Mutating an antibody Fv against a Lentinula TUDOR domain protein

Target sequence: MADKLSKGQEVSWKWGGGNPSGVIEEIVADGKVEVTSNKGNTTTRIGRGEDDPAVKISRKGNDVVKLAHELNEVKDSE

Starting Fv sequence: VH: EVQLVESGGGLVKPGGSLKLSCAASGFTFSKHAMSWVRQTPEKRLEWVAMIYSKSGKEYYPDSVKGRFTISRDNAKNTLYLQMSSLRSEDTAMYYCARGYGALIFDYWGQGTLVTVSS VL: DIQMTQSPASQSASLGESVTITCLASQTISNYLAWYQQKPGKSPQLLIYAANKLADGVPSRFSGSGSGTKFSFKISSLQAEDFVSYYCQQDEDVPLTFGGGTKLEIK

Co-folded model of the target and the binder:
């Protein structure tokens, strides 16, 4: 999964019964990735290596950080 | 077979320095994050340092930050812990630990004892 | 920093019984929790990761559950070799932190 992710790719994840989505902005295998909300709150994720990096995802509203294993590929509409 | 063998422990006076080594074999050392974890005489486990495999980025808890330095030599398959300004509360068995997903530890060495005493 | 509170500190039980050990996190750690076994004179060994996933070679009598802040570790049908010490560890963020441990003693 992780070695198939790239910057600019659209991904989704499970949250509160829905599947929000966004675009990968940063992939970090070693170290922390941080996002700051419009209210100034920070959220971080620390990468688990190349097999499960931390991923910064830009979206409408606040950006999020996830581990790669939490993400799904967003398929085109049929 | 994965093996981790620590060395360099011993008796040291407060304020002293000591360098621990961990010889790794049986796996591709350069692909794994590595940590040092210590166990106090009261049997509490405390993580004391981590180093990532590629970036070499290091993390420490506040209790040892500035006094301990983790390093690695991937060509020699060896992990190090340089300890300075040692205190009595640093007395512990020091384990070398291999990261699984970096932050949990699937293989541990047998440990090397560090005793800090007057 | 994320503090892990493990209970009980010690527990007596008989062969064939089941026991449950609990870890509480001071803030949510999702499912980023591991359990280790430590035999006397030996280093810890990983039993469970991601709260409920058994590490390779670990007998099925060991199980884990929980998410968020409350986690449980259960041993079913206790065997003689199980009367040793157990520790939880959160891996949500650094500094990585362990519970205080539980020593399991035979009645």
């Amino acid at each position: 999964m992780a070695d198939k992710l790239s910057k600019g790719q659209e991904v989704s994840w499970k949250w509160g019964g829905g599947n929000p989505s966004g675009v990968i902005e940063e992939i970090v295998a070693d170290g922390k990735v941080e996002v700051t909300s419009n209210k100034g709150n920070t959220t971080t994720r620390i990468g688990r290596g190349e097999d499960d990096p931390a991923v910064k995802i830009s979206r409408k509203g606040n950006d999020v950080v996830k581990l790669a294993h939490e993400l799904n590929e967003v398929k085109d509409s049929e | 077979e994965v093996q981790l063998v620590e060395s360099g422990g011993g008796l040291v006076k407060p304020g002293g320095s000591l360098k621990l080594s961990c010889a790794a074999s049986g796996f591709t050392f350069s692909k794994h994050a590595m940590s040092w974890v210590r166990q106090t005489p009261e049997k509490r486990l405390e993580w004391v340092a981590m180093i990532y495999s590629k970036s070499g980025k290091e993390y420490y808890p506040d209790s040892v930050k500035g006094r301990f330095t983790i390093s690695r030599d991937n060509a020699k398959n060896t992990l190090y812990l340089q300890m300075s300004s040692l205190r009595s509360e640093d007395t512990a068995m020091y384990y070398c630990a291999r990261g699984y997903g970096a932050l949990i530890f699937d293989y541990w060495g047998q440990g090397t004892l560090v005793t800090v005493s007057s | 920093d994320i503090q892990m509170t493990q209970s009980p500190a010690s527990q007596s039980a008989s062969l064939g019984e089941s026991v449950t050990i609990t870890c509480l996190a001071s803030q949510t750690i999702s499912n980023y929790l591991a359990w280790y076994q430590q035999k006397p004179g030996k280093s810890p060994q990983l039993l469970i990761y991601a709260a409920n996933k058994l590490a390779d070679g670990v007998p099925s009598r060991f199980s884990g559950s929980g998410s968020g802040t409350k986690f449980s570790f259960k041993i079913s049908s206790l065997q003689a070799e199980d009367f040793v010490s157990y520790y939880c560890q959160q891996d949500e963020d650094v500094p990585l932190t362990f519970g205080g441990g539980t020593k399991l003693e035979i009645k």

The target is the Hypervirulence associated protein TUDOR domain-containing protein from Lentinula, or possibly one domain of it. Binder residues carry H: for the heavy chain or L: for the light chain, and target residues have no prefix. Numbering is sequential along each chain and follows no antibody scheme.

The site includes strand residues Lys32, Arg45, Ile46 and Leu67, loop residues Asp30, Gly47, Arg48 and Glu50, and helical His69 and Glu70. The Fv meets it with CDR-H2, CDR-H3, CDR-L1 and CDR-L3. Every structure and outcome here is a computed view of the interface, with no laboratory measurement behind it. Each step mutates the running best, initially the starting Fv.

1. H:Y52F removes the hydroxyl from a CDR-H2 tyrosine that rests against Asp30 and Ile46 and hydrogen-bonds to the Gly47 backbone. The variant's affinity is estimated to be lower than that of the running best, so tyrosine stays. No reliable bound arrangement emerges. Since phenylalanine keeps the ring, the loss probably reflects the hydroxyl's hydrogen bond.

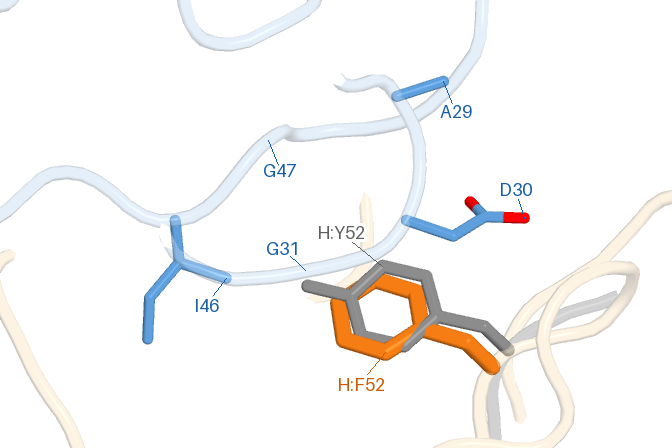
H:Y52F near Asp30, Ile46 and Gly47, with the old side chain gray, the new one orange and target residues blue. Each close-up shows one of several predicted models, with close polar atoms joined by dashes; some don't hold up in repeat predictions, and the text doesn't count them.

2. H:A102V enlarges a CDR-H3 alanine that lies against Arg48. Binding after this mutation is predicted to be stronger, and the variant becomes the running best. Valine still contacts Arg48, while new hydrogen bonds join H:Tyr52 to the Gly31 backbone and L:Asp93 to Thr44. The branched side chain may fill the space beside the arginine better and settle the neighboring loops.

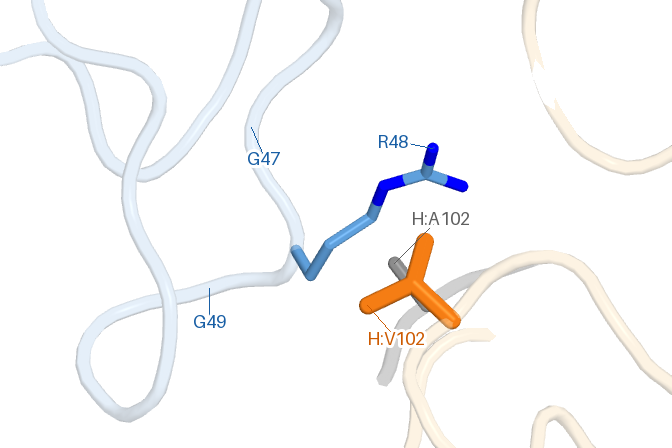
H:A102V with Gly47, Arg48 and Gly49.

3. H:Y59I replaces a CDR-H2 tyrosine that touches Gly31, Lys32 and Ile46 and hydrogen-bonds to the Lys32 backbone. The mutant is expected to bind less avidly than the running best and is dropped. Its placement on the target is uncertain. Isoleucine is hydrophobic, but it probably lacks the reach of the ring, and its side chain cannot hydrogen-bond.

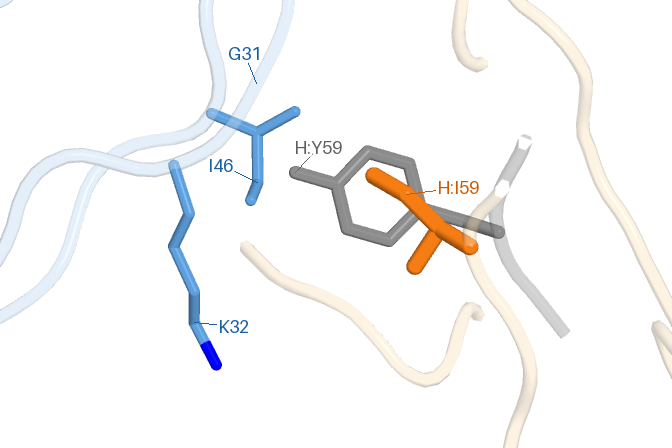
H:Y59I with Gly31, Lys32 and Ile46.

4. Let's talk about L:E92N, which replaces a CDR-L3 glutamate salt-bridged to Arg45. It helps predicted binding and is carried forward. The shorter, neutral asparagine hydrogen-bonds to Arg45 instead. One possible reason for the gain is reduced crowding of negative charge between L:Asp91 and L:Asp93. A salt bridge is not automatically the best way to meet a charged residue.

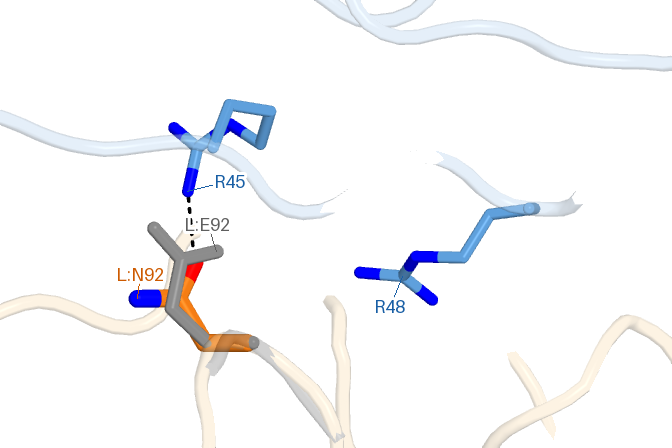
L:E92N with Arg45 and Arg48.

5. L:D93Y changes the neighboring aspartate, currently hydrogen-bonded to Thr44. In terms of predicted binding, it makes the binder far inferior to the running best, so aspartate stays. The complex cannot be modelled with confidence. A bulky ring may fit poorly here, and the mutation also removes a negative charge near Lys32.

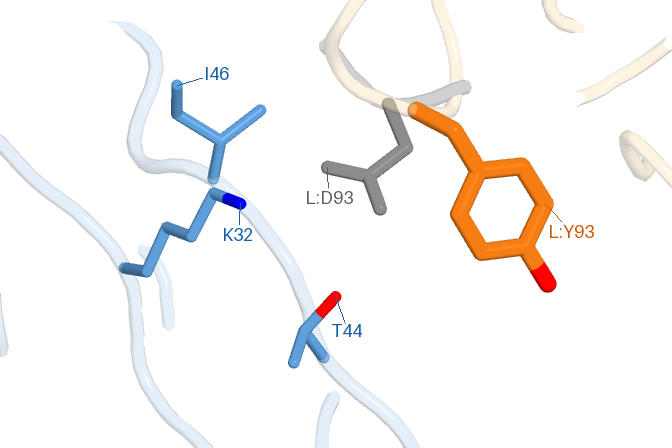
L:D93Y laid onto the earlier design's pose, with Lys32, Thr44 and Ile46.

6. H:V102N puts an amide in place of the valine lying against Arg48. For this mutation, computed binding is much lower, and valine is retained. There is no dependable pose to inspect. Asparagine is close to valine in size, so polarity is the likely problem. Together with the alanine comparison, this suggests a preference for a nonpolar side chain with some bulk.

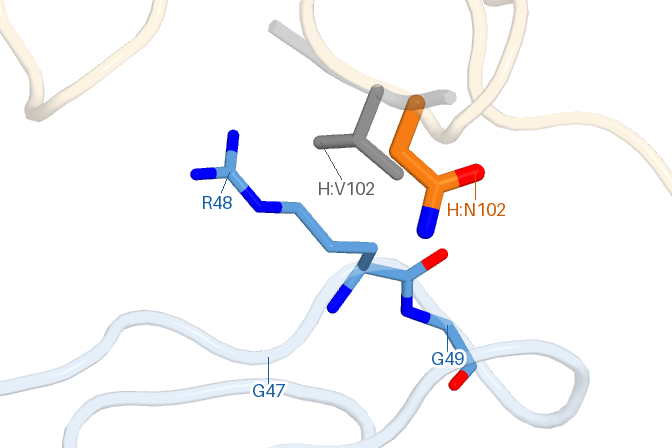
H:V102N with Gly47, Arg48 and Gly49.

7. H:G101D and H:L103N arrive together in CDR-H3, where the glycine only grazes Arg48 and the leucine presses against it. The variant's affinity is estimated to be far below that of the running best, and neither mutation is kept. Its contacts cannot be assigned reliably. Aspartate might seem attractive near arginine, but replacing glycine restricts the backbone, and asparagine gives up leucine's hydrophobic surface. Either change could be responsible.

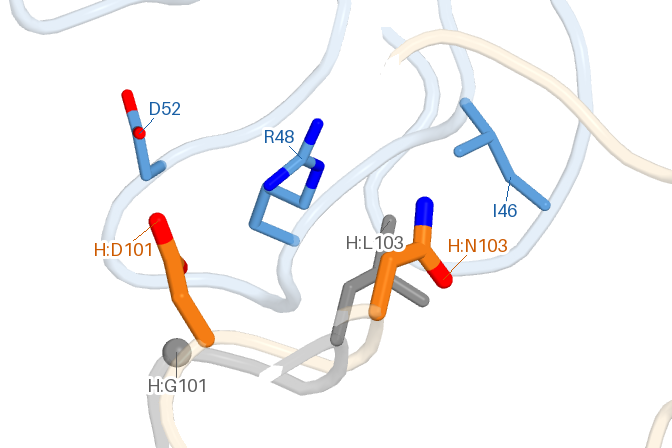
H:G101D and H:L103N with Ile46, Arg48 and Asp52.

8. H:L103F is paired with L:Y32F. The leucine contacts Arg48, while the CDR-L1 tyrosine lies against Leu67 and His69 and hydrogen-bonds to Glu70. Binding after the pair is predicted to be stronger, and both enter the running best. H:Phe103 reaches Ile46 as well as Arg48, and L:Phe32 contacts Arg45, Arg48 and Leu67. Meanwhile, H:Tyr52 loses its packing with Gly31 and Ile46, and H:Tyr59 with Gly31. Aromatic faces suit arginine's flat, charged end, which may outweigh these losses, though neither mutation can be credited alone.

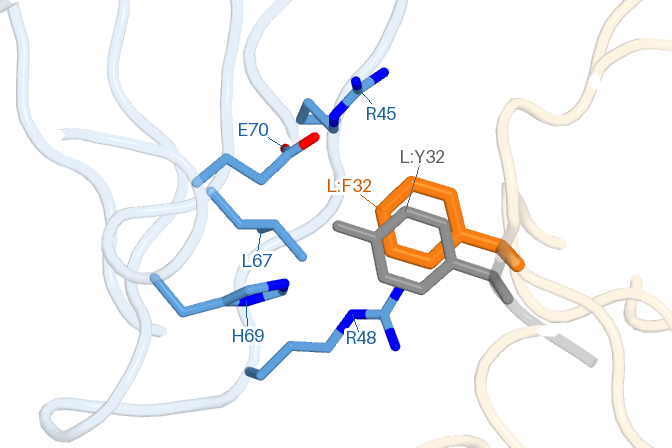
L:Y32F with Arg45, Arg48, Leu67, His69 and Glu70.

9. H:S55N enlarges a CDR-H2 serine that sits against Asp30 and hydrogen-bonds to it through both backbone and side chain. The mutant is expected to bind much less avidly than the running best, so serine stays. Asparagine still contacts Asp30, but its side-chain hydrogen bond goes to that residue's backbone. H:Tyr59 leaves Ile46 and bonds to the Lys32 backbone, and H:Tyr52 regains packing with Gly31. The larger residue may displace the loop, although these modest changes do not fully explain so large a drop.

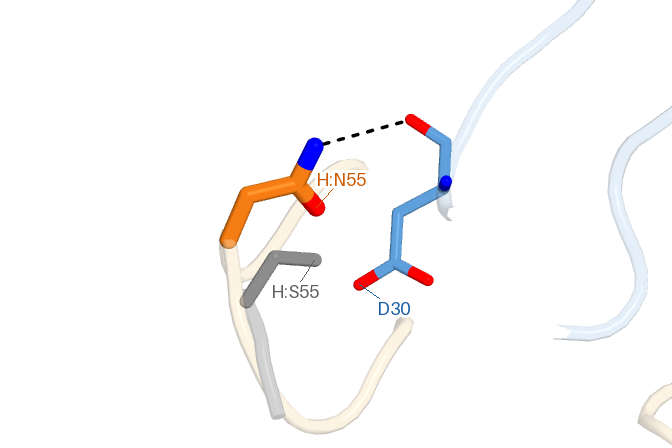
H:S55N with Asp30.

10. Let's talk about L:D91Q, at a CDR-L3 aspartate that holds Arg48 by a salt bridge and a backbone hydrogen bond. It badly hurts predicted binding and is dropped. Glutamine keeps the backbone bond but loses the salt bridge. The charge therefore seems important here, unlike at L:92, although glutamine's extra length may also contribute.

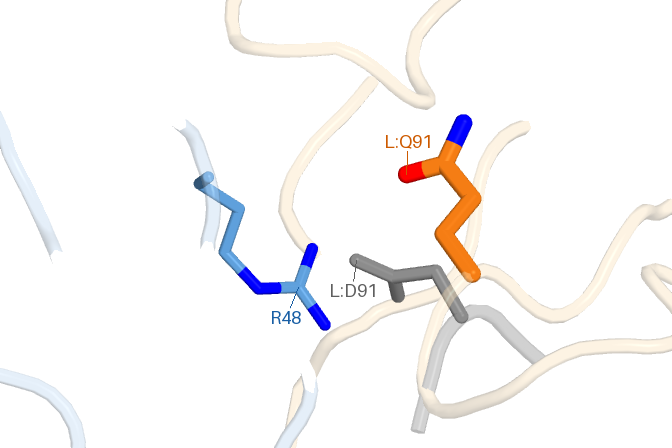
L:D91Q with Arg48.

11. H:Y52F is now combined with L:F32I. The tyrosine touches Asp30 and hydrogen-bonds to the backbones of Gly31 and Gly47, while the phenylalanine meets Arg45, Arg48 and Leu67. In terms of modelled binding, the pair makes the binder far inferior to the running best, which stands. No trustworthy pose results. Step 1 implicates the missing hydroxyl, and losing the light-chain ring may add to the cost.

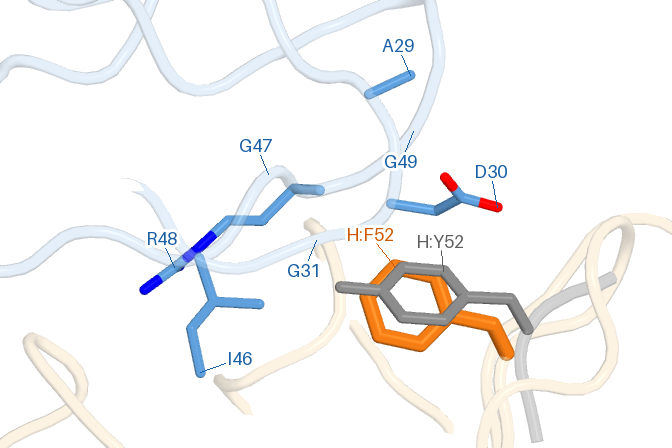
H:Y52F with Asp30, Gly31, Ile46 and Gly47.

12. H:K54Y and H:F103L replace a CDR-H2 lysine that touches and salt-bridges Glu50, and the ring covering Ile46 and Arg48. For this pair, computed binding is much lower, and neither is kept. H:Tyr54 merely brushes Asp30, whereas H:Leu103 still contacts Ile46 and Arg48. The lost salt bridge is the likelier cause, since leucine served in earlier designs, but this step does not separate the two.

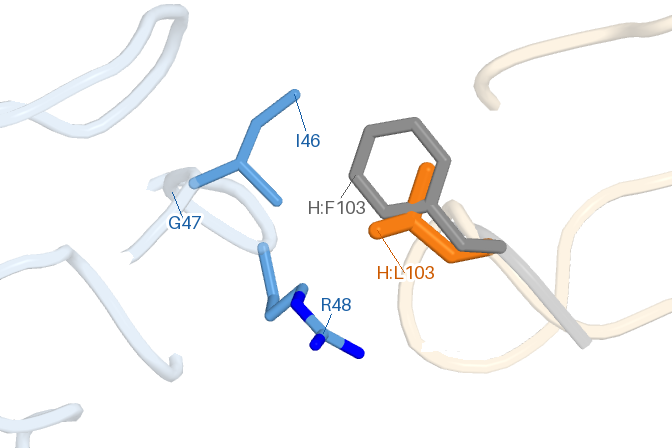
H:F103L with Ile46, Gly47 and Arg48.

13. H:F103N alone replaces that same ring over Ile46 and Arg48. The variant's affinity is estimated to be far lower than that of the running best, so phenylalanine stays. Its bound position is unresolved. A small polar amide probably cannot cover the isoleucine and the arginine's hydrocarbon stem, which may also account for some of the loss in step 7.

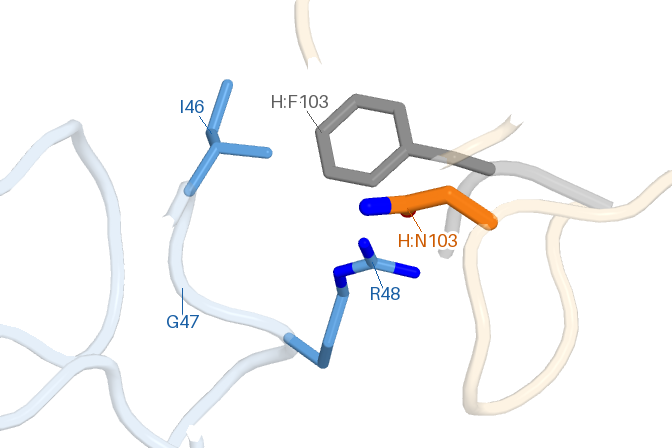
H:F103N laid onto the earlier design's pose, with Ile46, Gly47 and Arg48.

14. L:F32W and L:D93N enlarge the ring touching Arg45, Arg48 and Leu67 and neutralize an aspartate now salt-bridged to Lys32. Binding after the pair is predicted to be much weaker, and both are dropped. No convincing complex is obtained. Crowding by tryptophan, loss of the charge pair, or both could be responsible.

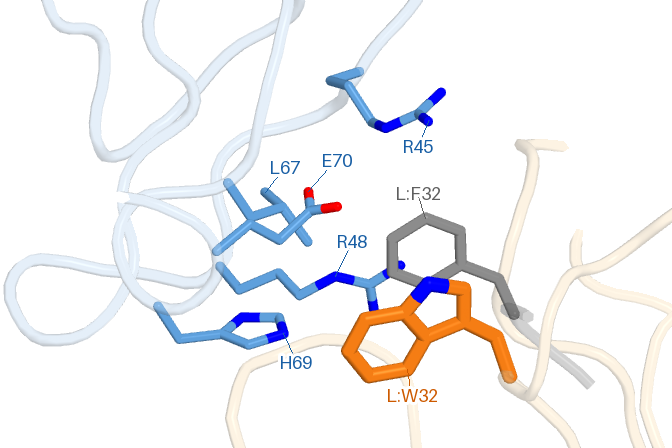
L:F32W with Arg45, Arg48, Leu67, His69 and Glu70.

15. L:F32W by itself changes the ring against Arg45, Arg48 and Leu67 while leaving L:Asp93 intact. The mutant is expected to bind far less avidly than the running best, so phenylalanine stays. The pose is again uncertain, but the indole may be too large for this space. Because tryptophan alone suffices for a large loss, step 14 says little about L:D93N.

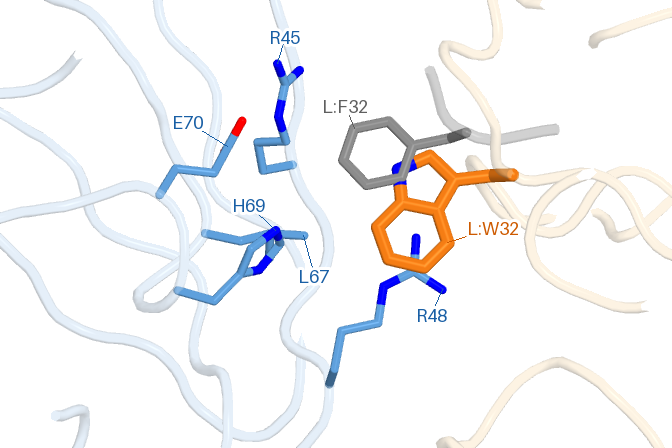
L:F32W with Arg45, Arg48, Leu67, His69 and Glu70.

The overall best is the design from step 8, carrying H:A102V, H:L103F, L:Y32F and L:E92N. Its predicted binding is far better than that of the starting Fv, with moderate confidence in the modelled interface.

Final Fv sequence: VH: EVQLVESGGGLVKPGGSLKLSCAASGFTFSKHAMSWVRQTPEKRLEWVAMIYSKSGKEYYPDSVKGRFTISRDNAKNTLYLQMSSLRSEDTAMYYCARGYGVFIFDYWGQGTLVTVSS VL: DIQMTQSPASQSASLGESVTITCLASQTISNFLAWYQQKPGKSPQLLIYAANKLADGVPSRFSGSGSGTKFSFKISSLQAEDFVSYYCQQDNDVPLTFGGGTKLEIK

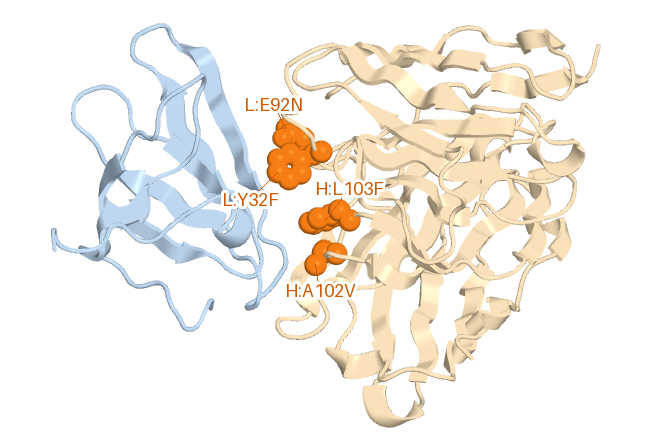
The whole final complex, with the target pale blue, the binder pale orange and side chains that differ from the start as orange spheres.

What does this target want from a binder? The predictions favor surrounding Arg48 with nonpolar side chains and a well-placed charge: valine at H:102, phenylalanines at H:103 and L:32, and aspartate at L:91. Nearby, they favor neutral asparagine at L:92 and aspartate at L:93, facing Lys32. Ile46 is covered by H:Tyr59, H:Phe103 and the untested L:Val94. Along the target's loops, they favor the H:Tyr52 hydroxyl for backbone hydrogen bonds, a small serine at H:55 beside Asp30, and probably lysine at H:54 opposite Glu50.

The predictions disfavor polar amides at H:102 and H:103, loss of the acid at L:91, and trading the CDR-H2 tyrosines for the purely hydrophobic residues tried. They also disfavor extra bulk in the form of asparagine at H:55, tyrosine at L:93 or tryptophan at L:32.